The target is Immunity protein 50 of a polymorphic toxin system from Chitinophaga, or possibly one domain of it: MSKEIIDKINSITKGLHFFEFSVLSYKKGILEIAGSKDMIYYRNIKIIFRDVYAIIGTLEWKIIPDELCVDVIPYEDAKDLTSGYWFYSDLSVFKFNCDDTLPTYIIAKTIELEEQLLAQYELE

The starting binder is a nanobody of 126 residues: DVQLVESGGGLVQAGGSLRVSCAASGRTFSTHAMGWFRQAPGKEREFVAAITALFGLTYYADSVKGRFTISRDSAKNTVYLQMNSLKPEDTAVYYCAAMSNRLVSLLPREDAYDYWGQGTQVTVSS

The two are predicted to dock like this:
């Protein structure tokens, strides 16, 4: 369920002063986002969105310390954001709170979380 | 060669507590999510709890939330299931399992787990 995944992501970033996200790829409705405490040396998580309708915002962002990193709003409750677009009753709006910029929104059906290390695990 | 060995099962009175343990081979413990499943006589095996390898994220079946706690001890390569406020319906063989896939959504899915222990019997008397 999306809310449980959202809660797990927020538990990972809780108490951190720095954590950043970067879009890795978009292919055939699947959007992959890396998250890390130190993107130079690690990928700590990958967030996977499926049946993506839109991304509104930036391709990289940082958490705001002491705030939830991400939240979810049913598509129907986000009509100010979505009112010029097609109606899709099974979508959700995933809102990332971003330091130094406006929030990044991802409109999609589902969110998944994968714990991850880079291919060489801590860089060679 | 992944090996999982459960221990700590036994007979306990309703309302009581019991801790079961699962010792895992070293590489499995550091790279795999660990899960507990249980099977009561005449029923299908069901998910109980899981803990992820990297961040120790926990996931519980609704039937055990607030009563059971999964934890891990990296120094001992062991995962624990602390079972409190036990009920007769908790009577089952408890199985430890390991999953190499790191997708958190797969934690409750039996078919996502690659390796299984032999099980330990937990019996809760009325």
């Amino acid at each position: 369920m999306s809310k449980e995944i959202i809660d797990k992501i927020n538990s990972i970033t809780k108490g951190l002063h720095f954590f950043e996200f970067s879009v890795l790829s978009y292919k055939k409705g699947i959007l992959e986002i890396a998250g890390s405490k130190d993107m130079i040396y690690y990928r700590n998580i990958k967030i996977i969105f499926r049946d993506v309708y839109a991304i509104i915002g930036t391709l990289e962002w940082k958490i705001i310390p002491d705030e939830l990193c991400v939240d979810v709003i049913p598509y129907e409750d986000a009509k100010d954001l979505t009112s010029g677009y097609w109606f899709y009753s099974d979508l959700s709006v995933f809102k990332f709170n971003c330091d130094d910029t406006l929030p990044t929104y991802i409109i999609a059906k589902t969110i998944e979380l994968e714990e991850q290390l880079l291919a060489q695990y801590e860089l060679e | 060669d992944v090996q999982l060995v459960e221990s700590g099962g036994g007979l306990v009175q309703a309302g009581g507590s019991l801790r079961v343990s699962c010792a895992a081979s070293g590489r499995t413990f550091s790279t795999h999510a660990m899960g507990w499943f249980r099977q009561a006589p005449g029923k299908e095996r069901e998910f109980v709890a899981a803990i992820t390898a990297l961040f120790g994220l926990t996931y519980y079946a609704d039937s055990v939330k607030g009563r059971f706690t999964i934890s891990r001890d990296s120094a001992k390569n062991t995962v624990y299931l602390q079972m409190n406020s036990l009920k007769p319906e908790d009577t089952a063989v408890y199985y430890c399992a390991a999953m190499s896939n790191r997708l958190v959504s797969l934690l409750p899915r039996e078919d996502a787990y690659d390796y299984w222990g032999q099980g330990t019997q937990v019996t809760v008397s009325s």

The site combines a helical surface of the target, bearing Glu4, Ile5, Lys8 and Ile12, with a strand running from Ile111 to Gln116 and nearby residues such as Asn44 and Ile45. The nanobody approaches with two of its loops, CDR2 and CDR3. Its residues are numbered sequentially, not by an antibody scheme. Every structure and effect described here comes from computational prediction rather than measurement. Each mutant is compared with the current lead, the best design up to that point.

As a variant of the starting design, T52D is predicted to be a far weaker binder. Thr52, in CDR2, lies against target Glu115 and hydrogen bonds to it. With aspartate there, the nanobody cannot be placed on the target with confidence. A likely reason is that the swap replaces a hydrogen bond donor with a negative charge beside an acidic residue.

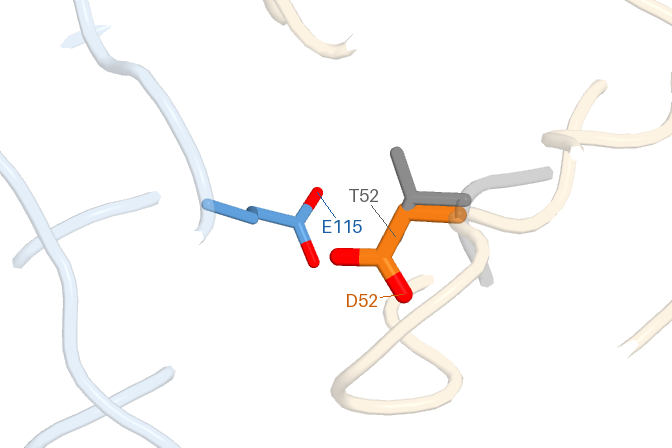
The T52D swap beside target Glu115, with the old side chain in gray, the new one in orange and the target residue in blue. Throughout, dashed lines are the polar contacts of just the one model drawn; the discussion ignores those that don't recur across predictions.

With S105N in place, predicted binding is stronger than for the starting design. Ser105, in CDR3, only grazes target Glu112 and Leu113. Asparagine reaches farther, resting against target Ile5 and Glu112 and hydrogen bonding to the backbone of Ile111 and Leu113. Its amide can both donate and accept hydrogen bonds, which probably suits the exposed backbone of this strand. The mutant becomes the current lead.

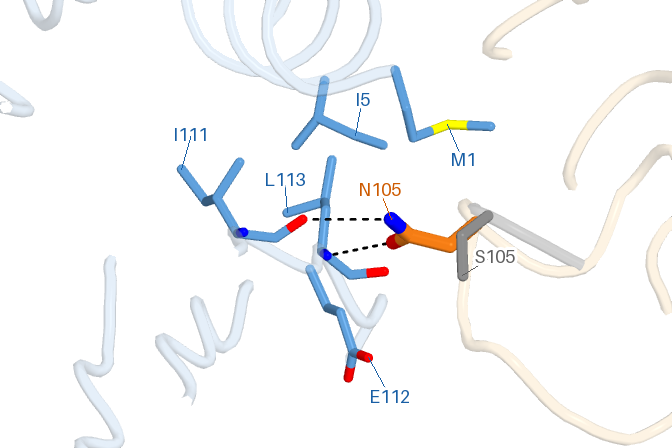
The S105N swap with target Ile5, Ile111, Glu112 and Leu113.

Judged against the current lead, Y59S confers improved binding in the prediction. In that lead, Tyr59 of CDR2 leans on target Glu4. The much smaller serine only brushes target Lys8, while binder Val104 gains a contact with the same lysine. Removing the ring may let the helix settle against CDR3, although the contacts do not establish this. The swap is carried forward together with S105N.

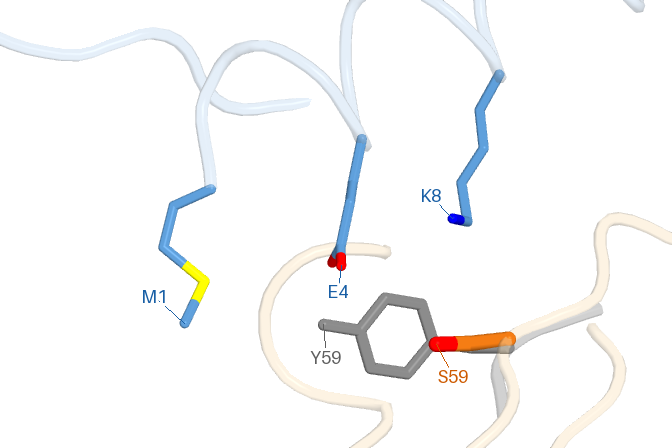
The Y59S swap with target Met1, Glu4 and Lys8.

As a variant of the current lead, V104I is expected to be a weaker binder. Val104, in CDR3, touches target Lys8 and Leu113 and forms a backbone-to-backbone hydrogen bond with the latter. Isoleucine keeps these interactions and also reaches target Ile5 and Glu115. Added contacts need not be favorable, and the extra carbon may crowd a space that valine already fills.

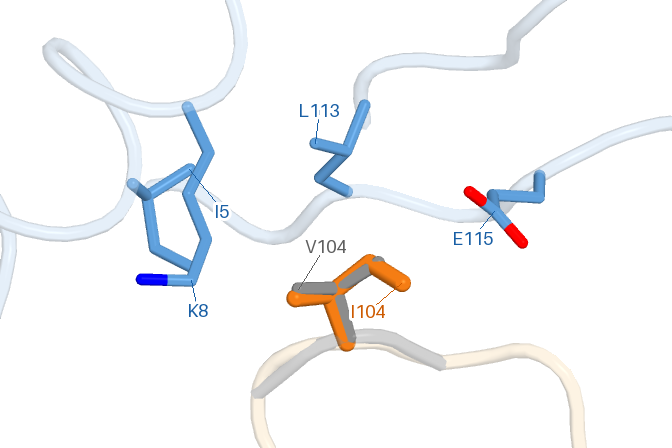
The V104I swap among target Ile5, Lys8, Leu113 and Glu115.

With L103G in place, computed binding is far weaker than for the current lead. Leu103, in CDR3, lies across target Glu112 and Glu114, whereas the glycine mutant yields no reliable bound arrangement. Glycine removes the side chain and makes the backbone more flexible. This could unsettle binder Arg102 and Val104 on either side, both of which pair with the target strand.

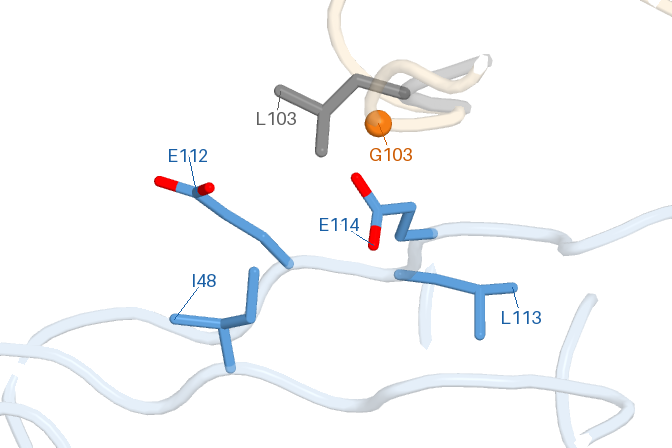
The L103G swap with target Ile48, Glu112, Leu113 and Glu114.

Judged against the current lead, L54F confers essentially no change in predicted binding. Leu54, in CDR2, contacts target Arg43, Glu115, Gln116 and Leu117, and its backbone hydrogen bonds to Glu115. Phenylalanine preserves most of this, trading the packing against Arg43 for a backbone hydrogen bond, while binder Arg102 loses touch with target Leu117. Gains and losses appear to balance, and leucine stays.

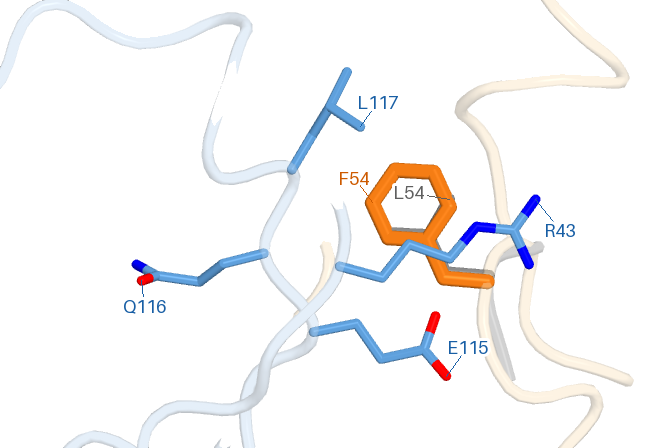
The L54F swap with target Arg43, Glu115, Gln116 and Leu117.

As a variant of the current lead, N105S is modelled as a far weaker binder. Returning to serine gives up the hydrogen bonds to the backbone of target Ile111 and Leu113, along with the packing against Ile5. Binder Leu103 also loses its contact with target Glu112. The reversal supports the value of asparagine here, now with Ser59 present in the binder.

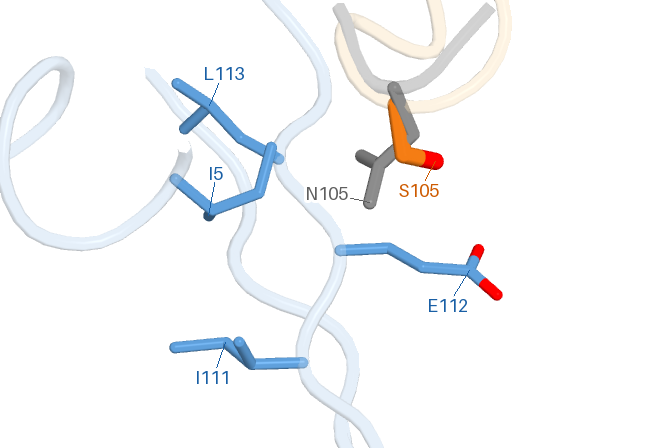
The N105S swap with target Ile5, Ile111, Glu112 and Leu113.

With T52R in place, binding is predicted to be far weaker than for the current lead. A positive charge might seem a good partner for target Glu115, to which Thr52 hydrogen bonds, yet no dependable complex emerges. Arginine is probably too long for the space. Since both charged replacements fare badly, the position seems to favor a small, neutral hydrogen bond donor.

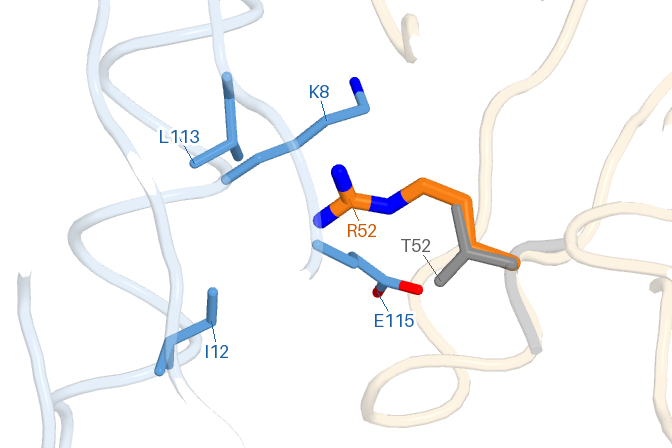
The T52R mutant laid onto the earlier design's pose, with target Lys8, Ile12, Leu113 and Glu115.

Judged against the current lead, L103N leaves predicted binding about the same. Asparagine still lies against target Glu114, and it hydrogen bonds to Glu112 where leucine simply packed. Elsewhere, binder Lys65 gains a salt bridge to target Glu4, and binder Leu54 loses contact with target Gln116. A polar side chain of similar size can apparently serve here, but the lead keeps leucine.

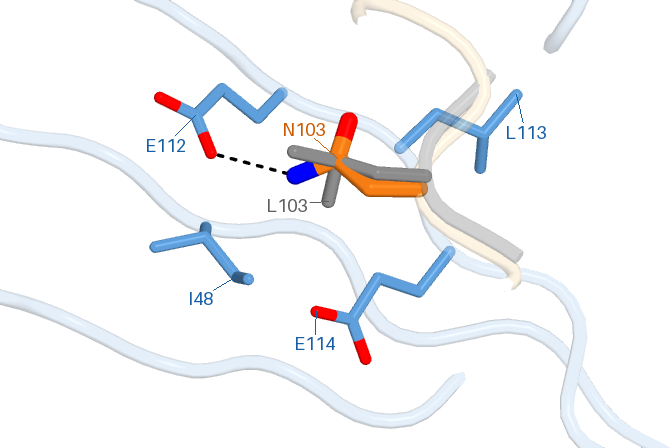
The L103N swap with target Ile48, Glu112, Leu113 and Glu114.

As a variant of the current lead, L103W is computed to be a far weaker binder. Tryptophan retains the contacts with target Glu112 and Glu114 and spreads onto Lys46, Ile48 and Leu113, while binder Arg102 comes away from target Leu117. The bulky ring may shift the loop out of its preferred fit. Taken with glycine and asparagine, it suggests that moderate size matters more than hydrophobicity at position 103.

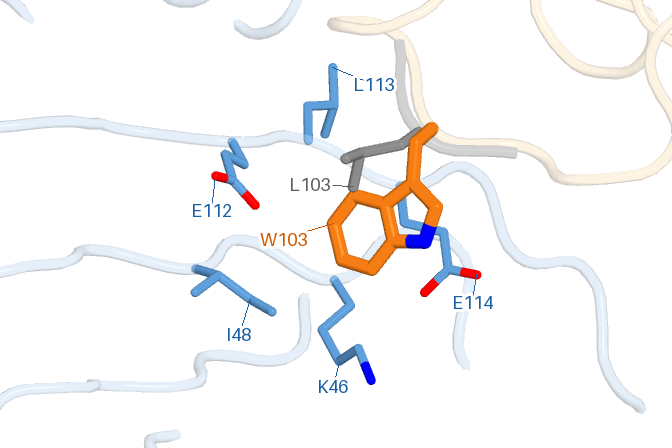
The L103W swap among target Lys46, Ile48, Glu112, Leu113 and Glu114.

With S100Q in place, expected binding is about the same as for the current lead. Although position 100 belongs to CDR3, neither serine nor glutamine makes a persistent contact with the target, which probably explains the indifference. The swap is not kept.

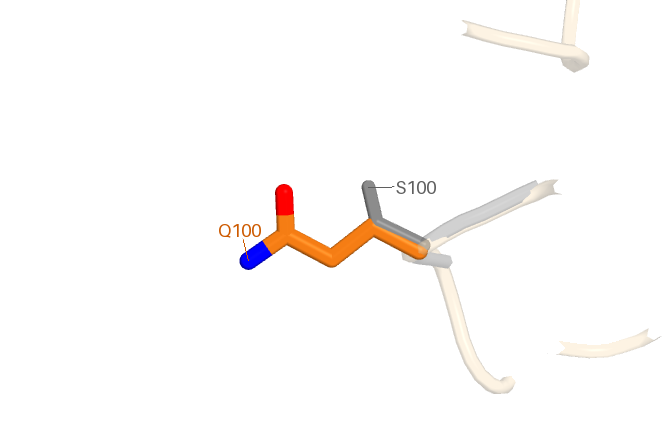
The S100Q swap, with no target residue close enough to be drawn.

Judged against the current lead, N105W confers greatly diminished binding in the prediction. Asn105 fits against target Ile5 and Glu112 while bonding to the strand's backbone, but the tryptophan mutant has no convincing placement. Its large ring cannot reproduce the amide's hydrogen bonding and may not fit at all. Serine thus seems too short for this position, and tryptophan too bulky.

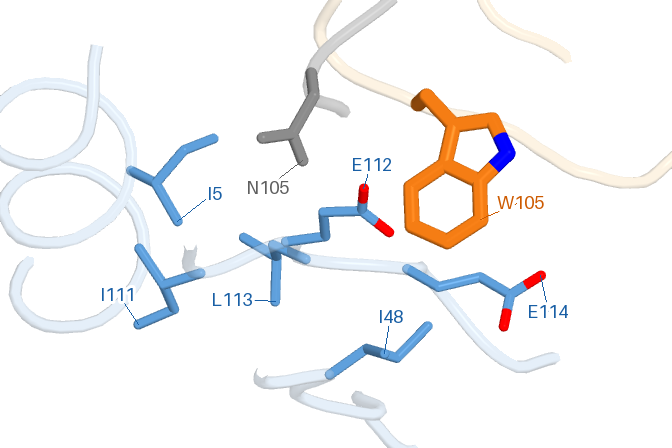
The N105W mutant laid onto the earlier design's pose, with target Ile5, Ile48 and Ile111 through Glu114.

As a variant of the current lead, R102F is predicted to bind far more weakly. Arg102, in CDR3, pairs its backbone with that of target Glu115 and rests against Glu115 and Leu117. Phenylalanine does the same, so the contacts do not explain the result. One possibility is that arginine's positive charge complements this glutamate-rich strand even without a salt bridge.

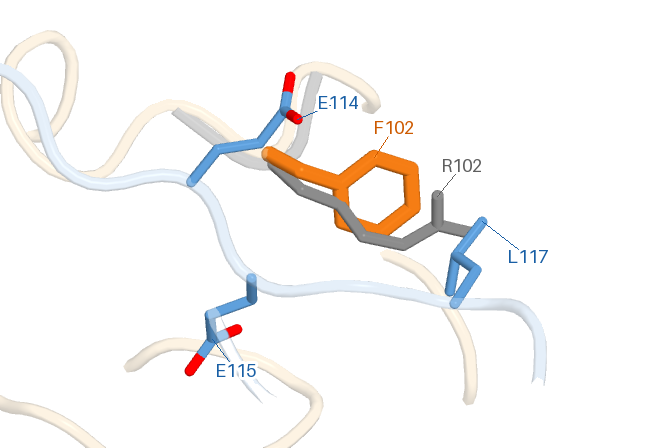
The R102F swap with target Glu114, Glu115 and Leu117.

With F55V in place, modelled binding is far weaker than for the current lead. Phe55, in CDR2, spans target Ile12, Arg43, Asn44, Ile45 and Glu115. Valine retains only the packing and backbone hydrogen bond with Glu115, and binder Leu103 loses its contact with target Glu112. The ring apparently fills a partly hydrophobic space between helix and strands that valine is too short to occupy.

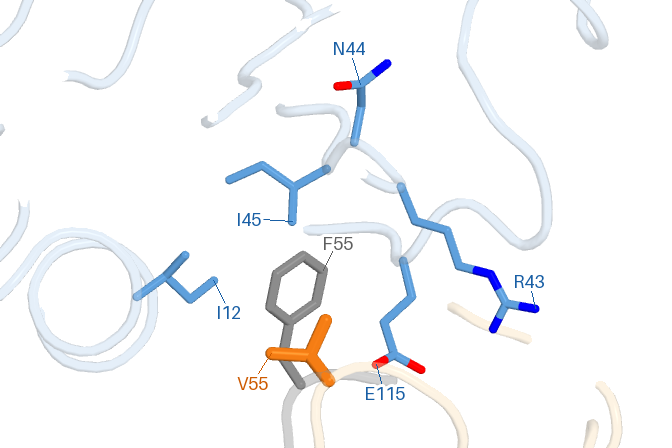
The F55V swap among target Ile12, Arg43, Asn44, Ile45 and Glu115.

Judged against the current lead, L57I is expected to confer diminished binding. Leu57, in CDR2, sits against Lys8 and Ile12 on the target helix. Isoleucine keeps both contacts and adds one with target Glu115, so lost packing partners are not the cause. The two side chains are equal in size, and branching nearer the backbone may simply fit less well.

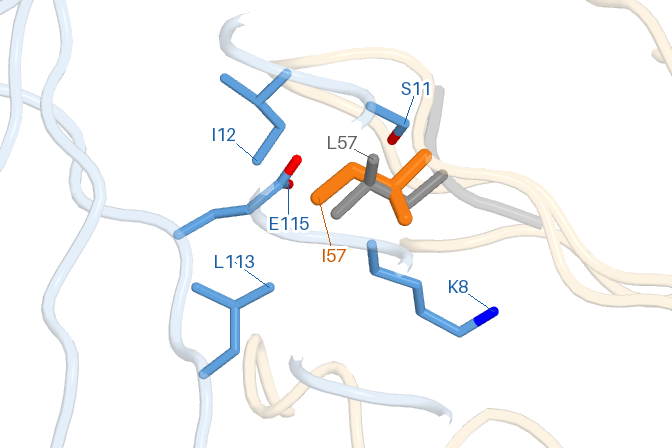
The L57I swap with target Lys8, Ser11, Ile12, Leu113 and Glu115.

The best design carries S105N and Y59S. It is predicted to bind far better than the starting nanobody, with moderate confidence in the modelled interface. Its sequence is: DVQLVESGGGLVQAGGSLRVSCAASGRTFSTHAMGWFRQAPGKEREFVAAITALFGLTSYADSVKGRFTISRDSAKNTVYLQMNSLKPEDTAVYYCAAMSNRLVNLLPREDAYDYWGQGTQVTVSS

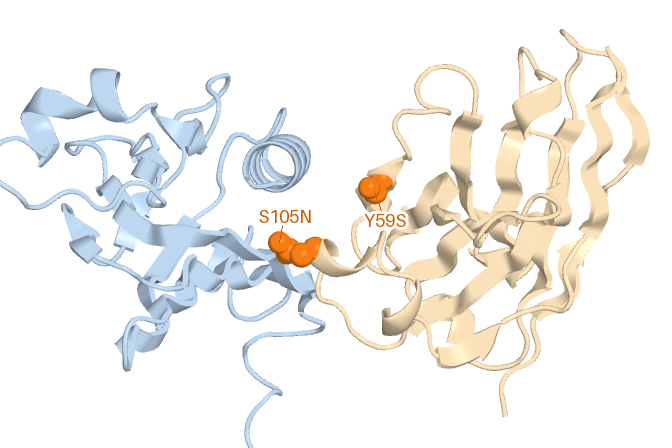
The whole final complex, with the target in pale blue, the binder in pale orange and the side chains changed by Y59S and S105N as orange spheres.

The predictions favor a binder that follows the target strand from Ile111 to Glu115 and satisfies its backbone. In CDR3, this means main-chain pairing through Arg102 and Val104, extended by the amide of Asn105. Position 102 prefers arginine to phenylalanine, perhaps for its charge, position 103 takes a medium side chain such as leucine or asparagine, and position 104 prefers compact valine.

In CDR2, they favor small, neutral Thr52 beside target Glu115, the large ring of Phe55 reaching target Ile12 and Ile45, and Leu57 against the helix. Position 54 accepts leucine or phenylalanine, and serine is preferred to tyrosine at 59. The changes to avoid are charge at 52, a short side chain at 55 or 105, glycine at 103, tryptophan at 103 or 105, and isoleucine at 57 or 104. On this surface, the predictions reward matched shape and well-placed hydrogen bonds more than additional contacts.